An antibody Fv against the single-stranded DNA-binding protein of Bacillus phage PZA

The surface this Fv covered on the phage PZA single-stranded DNA-binding protein was largely made of loops. One displayed a tyrosine, with charged strand residues nearby, and another ran through an isoleucine and a serine into a helix. All structures and outcomes here were computed, not measured, and real binding may differ.

Target: MENTNIVKATFDTETLEGQIKIFNAQTGGGQSFKNLPDGTIIEATAIAQYKQVSDTYGDAKEETVTTIFAADGSLYSAISKTVAEAASDLIDLVTRHKLETFKVKVVQGTSSKGNVFFSLQLSL

Starting design: VH: QVQLQESGAGLVKPSETLSLTCGVAGGSISGYYWSWIRQPPGKGLEWIGEIDHSGSTNYNPSLKSRVTISVDTSKSQFSLKLSSVTAADTAVYYCARKEKNKYRLYPFLYWGQGTLVTVSS VL: DIQMTQSPSILSASVGDRVTITCRASQSIDYYLAWYQQKPGKAPTLVIYDADNLLSGVPSRFSGTESGTEFTLTISSLQPDDFATYYCQQYLSILPTFGQGTKLEIK

Co-folded model of the target and the binder:
Amino acid sequence: MENTNIVKATFDTETLEGQIKIFNAQTGGGQSFKNLPDGTIIEATAIAQYKQVSDTYGDAKEETVTTIFAADGSLYSAISKTVAEAASDLIDLVTRHKLETFKVKVVQGTSSKGNVFFSLQLSL
Amino acid sequence: QVQLQESGAGLVKPSETLSLTCGVAGGSISGYYWSWIRQPPGKGLEWIGEIDHSGSTNYNPSLKSRVTISVDTSKSQFSLKLSSVTAADTAVYYCARKEKNKYRLYPFLYWGQGTLVTVSS
Amino acid sequence: DIQMTQSPSILSASVGDRVTITCRASQSIDYYLAWYQQKPGKAPTLVIYDADNLLSGVPSRFSGTESGTEFTLTISSLQPDDFATYYCQQYLSILPTFGQGTKLEIK
């Protein structure tokens, strides 16, 4: 069982239950939510961010994985800068308001200068 | 180091099927996506499709109706068939390896040397 | 489809010059952008991945930058070995797409 560099989560990562969630996210099946259509709603119970290290292209590179734990048991994961930034804010909001379940919307947006971005939002 | 080598007929008649094989040496076929990419003479690169060791495929929508990619894991080979070819299918055909990861996609680090296929009467 | 538009199509330069090649994506691709170098009769070779990471063994005169959907490849002091055709490629989506290429020629 490998050490996990957990960055942030909506659950206590020091409990057995929390460690099992991270272990399953790293070893289990799942889908990339970056390929989901704009506006897709995920019914979620948790979000976590943890690091992955790769040396495939030379020197070791550390990347932040964002994983959404869906109410139906599905996992949705991605490595993405804009997703990681949005997810960090969502984790803080969910934790502060102690939300047990929440809706996460997959967003592809366009800036005022026409630049496209990929992000996540809480949905009411 | 992994090495990729394309093989197959270099001349194909119009309306027939282009058929190529990529041999994989020096590495496992499992754990990767295996792609076909082509380049018409003097032009840019076009991705054709990919396959993993389980036989799961993804194809370029513009070619999907004519493309079949298959894998033979026991021989460490994967293959391309492109049906109903025309002169527009004349190109250098490359095989390439892409890392497989559940969190992201990757560029192509390892390429074959390429093989020219000419479609001519 | 995510379209990649590369400029210029042809760039004439001398040894020692600083050159910049630009690639623009039709939508956000995060940092999932590669640069390839291709010499005549050879397969493309990966130079830069994830917009600004040099592949191990690539000379430090090569660099990449990202701003929104605009990506650049810069060669700070052009060497004879650098005359080639350069392609960008996005790999955000399952359908990878390439720029049309920039031929870097000796002046």

Numbering is sequential along each chain and follows no antibody scheme. Binder residues carry VH or VL, and residues without a prefix belong to the target. Each step was made on, and compared with, the best design so far.

The first step was VL L92I, in CDR-L3, where leucine only grazed Lys34. With this swap, the binder was predicted to bind about equally well. Isoleucine lay against Phe117 and Phe118 in a shifted pose, while VH Arg104 lost its salt bridge to Glu63. Gains and losses may have cancelled, and the swap was not kept.

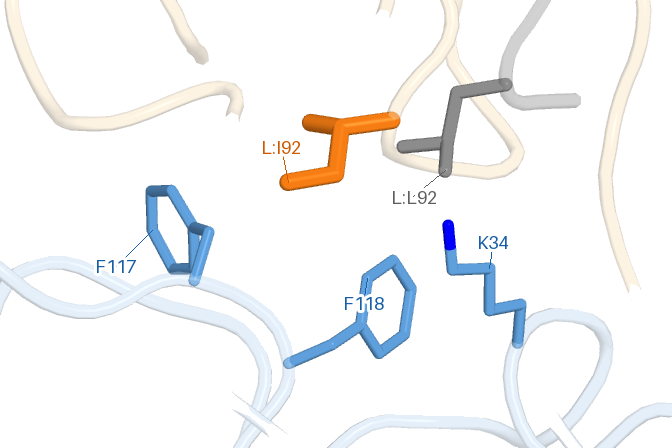
VL L92I, with the old side chain in gray, the new one in orange, and target Lys34, Phe117 and Phe118 in blue. The close-ups each come from a single predicted structure, whose polar contacts are dashed; the text follows the consensus of the predictions, so the two can differ.

VL Q27L + VL L55I replaced a CDR-L1 glutamine touching Val116 and a CDR-L2 leucine touching Tyr57. Following these swaps, the target was expected to be bound about as well as before. The pose moved, but both new side chains retained those partners, and VL Leu27 added Asn115. Their similar bulk may explain the tolerance. Neither was carried forward.

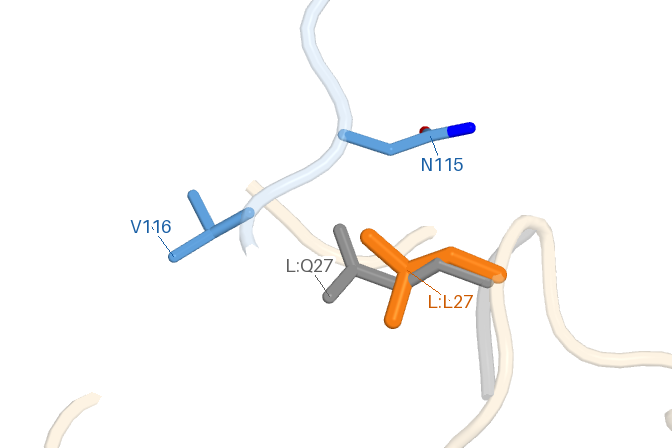
VL Q27L with target Asn115 and Val116, the old binder overlaid on the new pose.

VL N53Y changed a CDR-L2 asparagine that scarcely reached Lys61. It probably improved binding, according to the prediction, and gave the new best design so far. Tyrosine rested against Asp59 and Lys61. Its ring plausibly spanned a gap that asparagine could not, offering a flat face to the lysine's hydrocarbon stem.

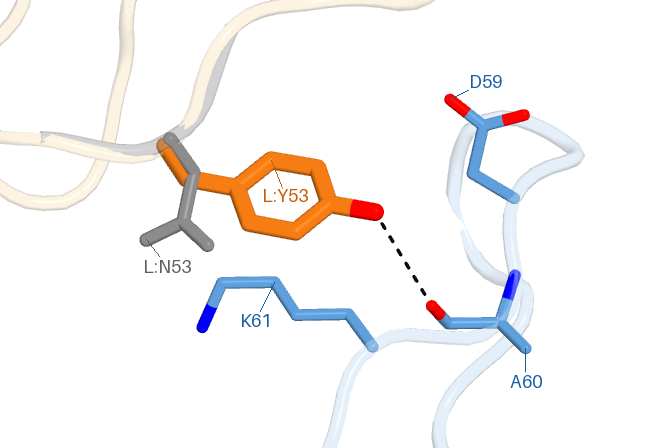
VL N53Y with target Asp59, Ala60 and Lys61, the old binder overlaid on the new pose.

VL D30H replaced a CDR-L1 aspartate that hydrogen-bonded to Ser80 and the backbone of Lys81. With histidine there, the binder was predicted to bind far worse, and the swap was dropped. The Fv could not be placed reliably. A small carboxylate suits the exposed backbone amides at the start of a helix, a role that a bulkier, mostly neutral ring probably could not fill.

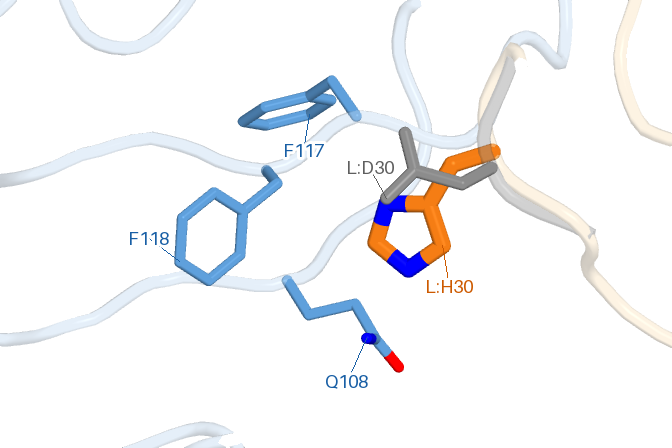
VL D30H with target Gln108, Phe117 and Phe118, the old binder overlaid on the new pose.

VL Y49F + VL S93Q altered a framework tyrosine lying against Tyr57 and Lys61 and a CDR-L3 serine that brushed Asn115. Afterwards, the target was expected to be bound less well, so both were discarded. Phenylalanine kept the same partners, glutamine found no lasting one, and VH Tyr106 lost a hydrogen bond to Thr56. The contacts did not reveal which swap was responsible.

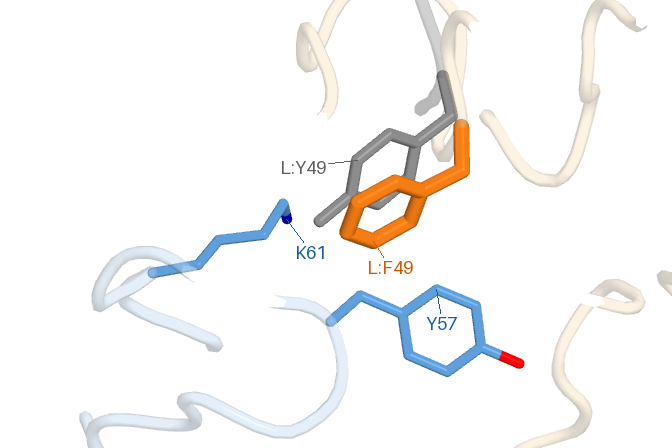
VL Y49F with target Tyr57 and Lys61.

VH L109G + VL Y32E replaced a CDR-H3 leucine resting on Tyr57 and a CDR-L1 tyrosine hydrogen-bonded to the Ile79 backbone. The pair improved predicted binding and joined VL N53Y in the best design so far. Both new residues made only marginal contact, but VH Tyr103 regained a backbone hydrogen bond with Ile79, VH Tyr106 bonded to Glu63, and VH Tyr110 reached Tyr57. Removing bulk may have let CDR-H3 settle, though neither swap could be credited alone.

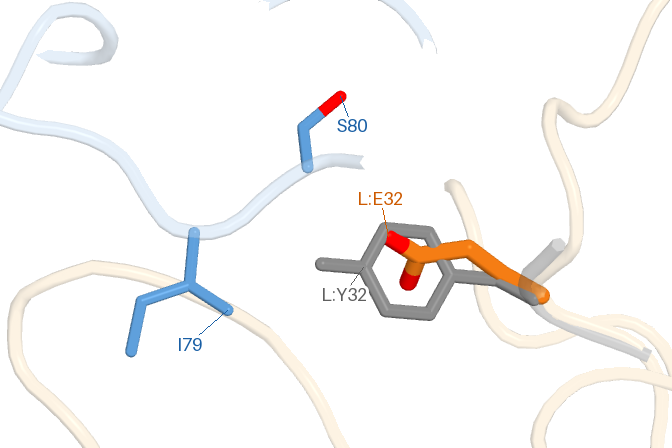
VL Y32E with target Ile79 and Ser80.

VL Y31R changed a CDR-L1 tyrosine that leaned on Lys81. With this swap, the binder was computed to bind about equally well, and tyrosine stayed. Arginine still lay along Lys81 despite their like charges. A new salt bridge from VL Asp1 to Lys113 may have offset any repulsion.

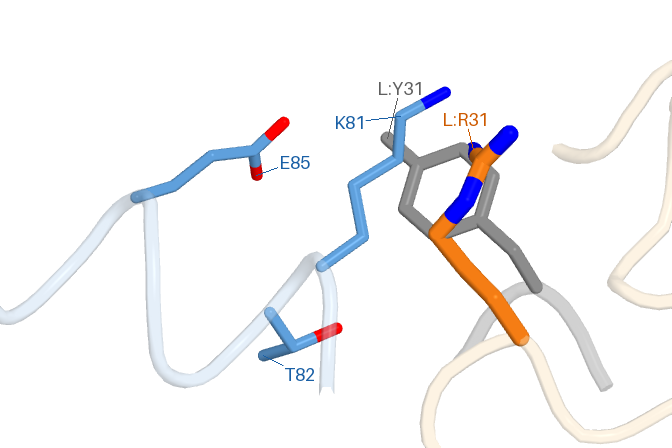
VL Y31R with target Lys81, Thr82 and Glu85.

VH P107G replaced a CDR-H3 proline that met Tyr57 through both packing and a backbone hydrogen bond. Following the swap, the target was predicted to be bound far more weakly, and proline was retained. Glycine preserved the hydrogen bond but not the packing, and other CDR-H3 contacts rearranged. Proline's rigidity probably helped hold the loop in shape.

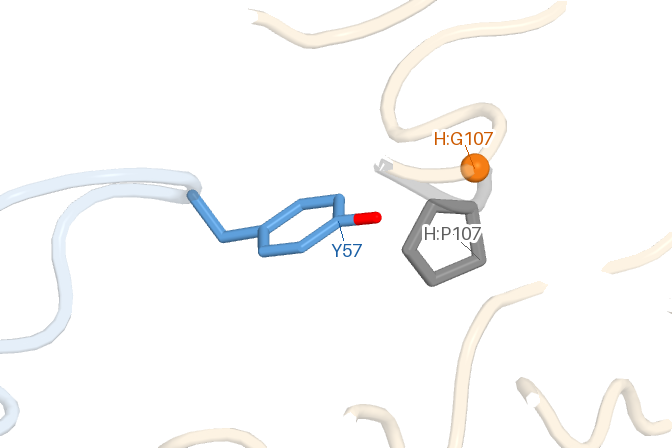
VH P107G with target Tyr57.

VH Y106I + VL Y31D changed two tyrosines: one in CDR-H3 that touched Thr56 and Tyr57 and hydrogen-bonded to Glu63, and the one beside Lys81. Together they greatly impaired modelled binding and were set aside. In a shifted pose, isoleucine touched only Tyr57, and aspartate had no stable partner. Losing the CDR-H3 ring was a plausible cause, but placing another acid beside VL Asp30 and VL Glu32 could also have contributed.

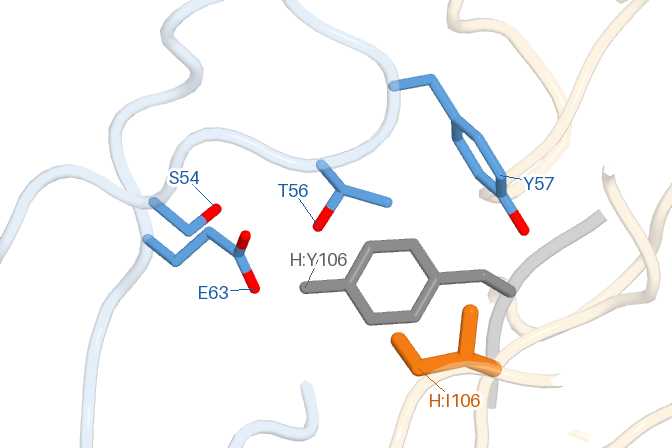
VH Y106I with target Ser54, Thr56, Tyr57 and Glu63.

VH L105D replaced a CDR-H3 leucine with no consistent target contact. With aspartate there, the binder was expected to bind about as well, and the swap was not kept. A salt bridge formed with Lys34, but such pairs often barely repay the cost of stripping water from their charges, which may have been the case here.

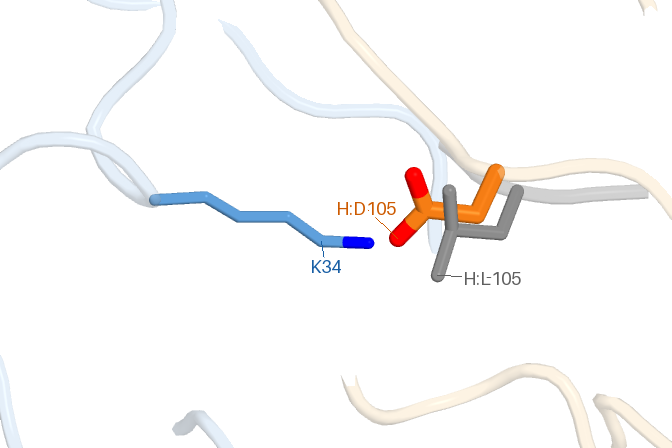
VH L105D with target Lys34.

VL Y31Q revisited the tyrosine resting on Lys81. Following this swap, the target was predicted to be bound about as well as by the best design so far, which stood. Glutamine also lay against Lys81. Since tyrosine, arginine and glutamine all made this contact and the shorter aspartate had not, reach seemed to matter more than aromaticity.

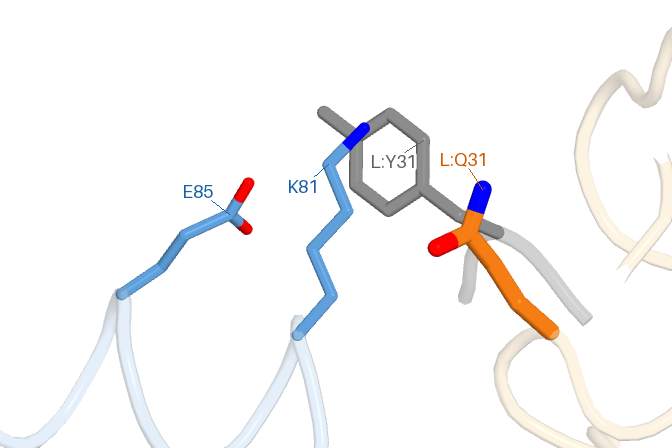
VL Y31Q with target Lys81 and Glu85.

VL D50E lengthened a CDR-L2 aspartate that formed a salt bridge with Lys61 while sitting near the like-charged Glu63. It made little difference to computed binding and was not adopted. Glutamate added packing against Lys61 but kept both the attraction and the repulsion, probably leaving the balance unchanged.

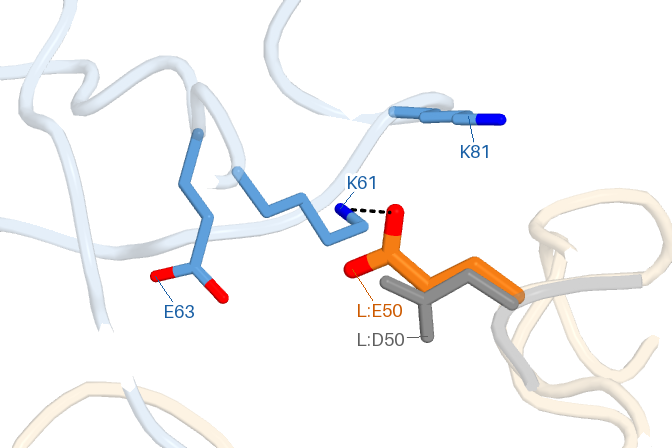
VL D50E with target Lys61, Glu63 and Lys81.

VH R104G + VL D30R altered two charged residues. The CDR-H3 arginine paired with Glu63, touched Ile79 and lay near Lys61, while the aspartate now hydrogen-bonded to Ser80 and Thr82. With both swaps, the binder was predicted to bind far worse, and neither was kept. No dependable pose emerged. Their effects could not be separated, although the result echoed the earlier loss of VL Asp30.

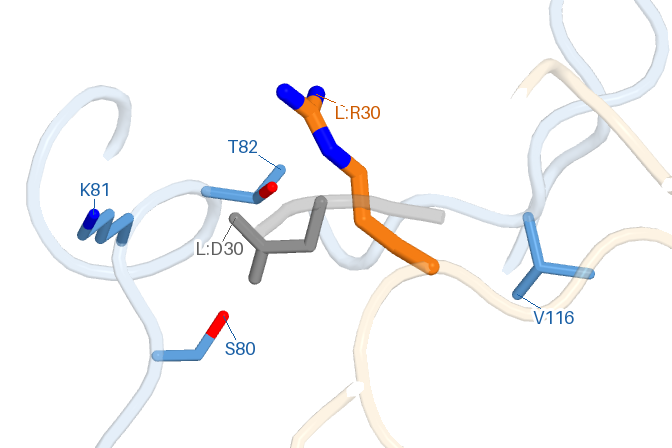
VL D30R with target Ser80, Lys81, Thr82 and Val116.

VL L54K changed a CDR-L2 leucine at the fringe of Asp59. Afterwards, the target was expected to be bound about equally well, and leucine stayed. Lysine hardly reached Asp59 either, so the opposite charges were probably too far apart to help.

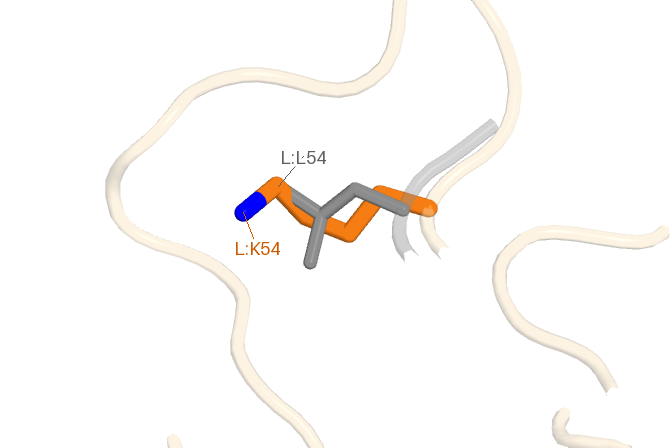
VL L54K, with no target residue near enough to be drawn.

VH E99P replaced a glutamate near the base of CDR-H3 that lay against Thr56 and Tyr57. It slightly improved predicted binding and entered the best design so far. Proline touched the same residues, so the contacts offered no clear explanation. It may have stiffened the loop or removed a charge that the packing did not need.

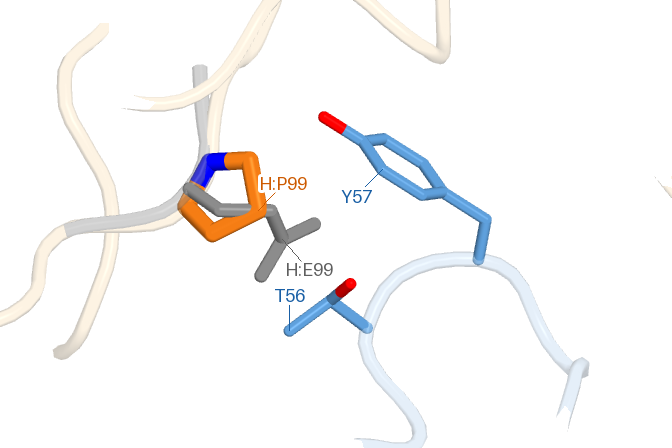
VH E99P with target Thr56 and Tyr57.

VH R104W changed the arginine that paired with Glu63 and touched Ile79. With tryptophan there, the binder was computed to bind far worse, and arginine was retained. The pose shifted, and the ring lay against Lys34 and Ala78 instead. Because the first step had lost the salt bridge without a net cost, arginine's slender, flexible shape probably mattered along with its charge.

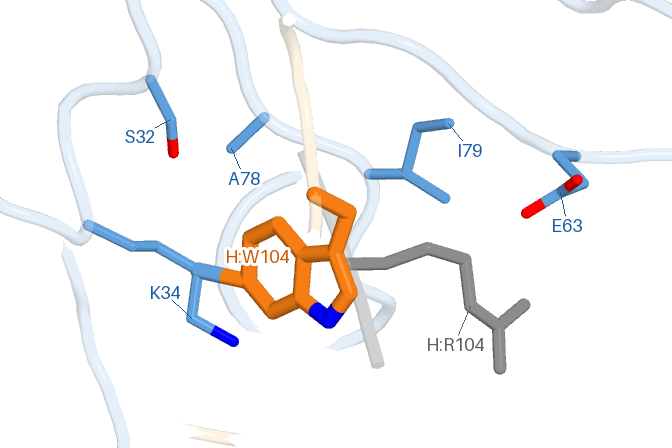
VH R104W with target Ser32, Lys34, Glu63, Ala78 and Ile79.

VL L92I was tried again, the leucine now just brushing Phe117. Following the swap, the target was predicted to be bound about as well as before, and it was again left out. Isoleucine only grazed Gly114, suggesting a peripheral position with little preference between the isomers.

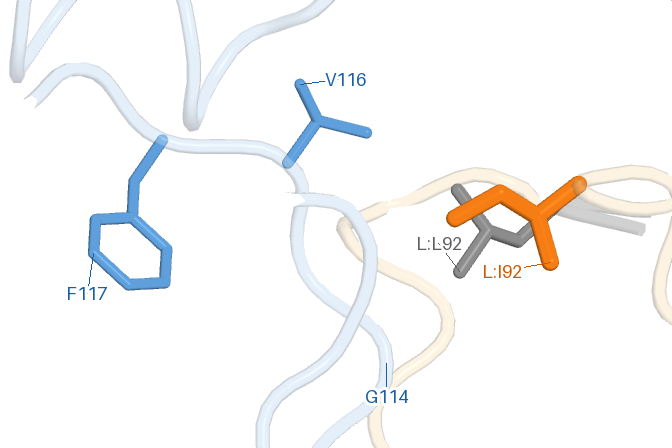
VL L92I with target Gly114, Val116 and Phe117.

VL Y53N restored asparagine where tyrosine lay against Asp59 and Lys61 and hydrogen-bonded to the Ala60 backbone. It impaired modelled binding, so tyrosine stayed. Asparagine made only glancing contact with Lys61 and Lys81, and VL Asp50 lost its salt bridge to Lys61. The ring may therefore have both covered the lysine and positioned it for that pairing.

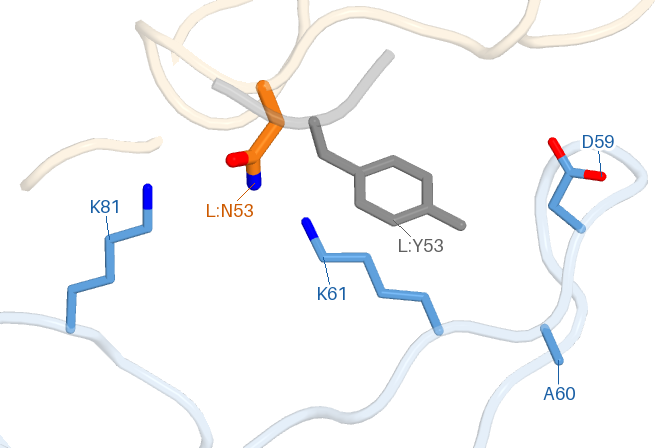
VL Y53N with target Asp59, Ala60, Lys61 and Lys81.

VH Y103F removed the hydroxyl from a CDR-H3 tyrosine nestled among Gln31, Ser32, Ser77, Ala78 and Ile79. With this swap, the binder was expected to bind about equally well, and it was not adopted. Phenylalanine kept those neighbours and the backbone hydrogen bond with Ile79, and added Gly29 and Gly30. The hydroxyl appeared dispensable.

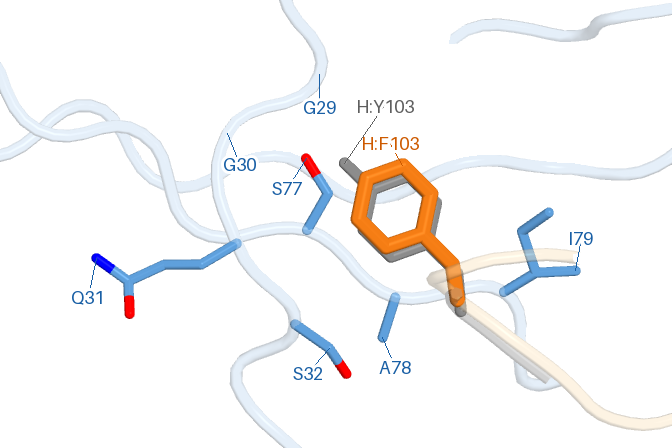
VH Y103F with target Gly29, Gly30, Gln31, Ser32, Ser77, Ala78 and Ile79.

The best design overall carried VH E99P + VH L109G + VL Y32E + VL N53Y. It was predicted to bind far better than the starting design, with moderate confidence in the modelled interface.

Final design: VH: QVQLQESGAGLVKPSETLSLTCGVAGGSISGYYWSWIRQPPGKGLEWIGEIDHSGSTNYNPSLKSRVTISVDTSKSQFSLKLSSVTAADTAVYYCARKPKNKYRLYPFGYWGQGTLVTVSS VL: DIQMTQSPSILSASVGDRVTITCRASQSIDYELAWYQQKPGKAPTLVIYDADYLLSGVPSRFSGTESGTEFTLTISSLQPDDFATYYCQQYLSILPTFGQGTKLEIK

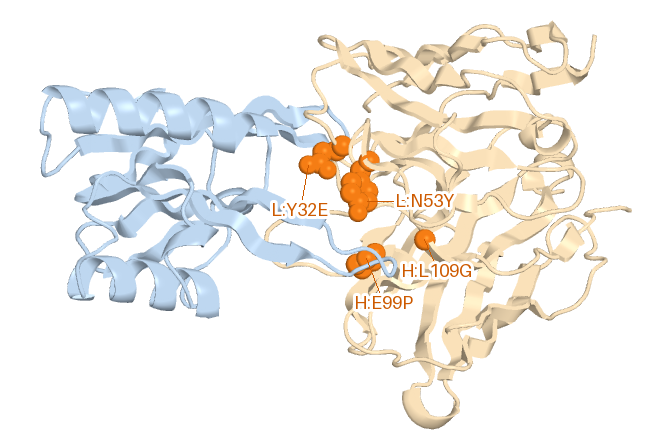
The whole final complex, with the target in pale blue, the binder in pale orange, and side chains that differ from the start as orange spheres.

The predictions favored a binder that surrounded Tyr57, covered Lys61 and engaged the stretch from Ile79 to Thr82. In CDR-H3, that meant a rigid proline at VH 107, a long positive side chain at VH 104 facing Glu63 and, by a small margin, proline at VH 99. Either tyrosine or phenylalanine served at VH 103, whose backbone paired with Ile79. The clearest VL preferences were a small acid at VL 30, beside Ser80 and Thr82, and a tyrosine ring at VL 53 over Asp59 and Lys61, with either acid at VL 50. Tyrosines at VH 106 and VL 49, glycine at VH 109 and glutamate at VL 32 were also favored, but only on the evidence of paired swaps.

The predictions argued against loosening CDR-H3 at VH 107, putting a bulky aromatic at VH 104, giving up the carboxylate at VL 30 or shrinking VL 53. They offered little reward for the swaps tried at the rim, at VL 27, VL 54 and VL 92, or for an added salt bridge to Lys34.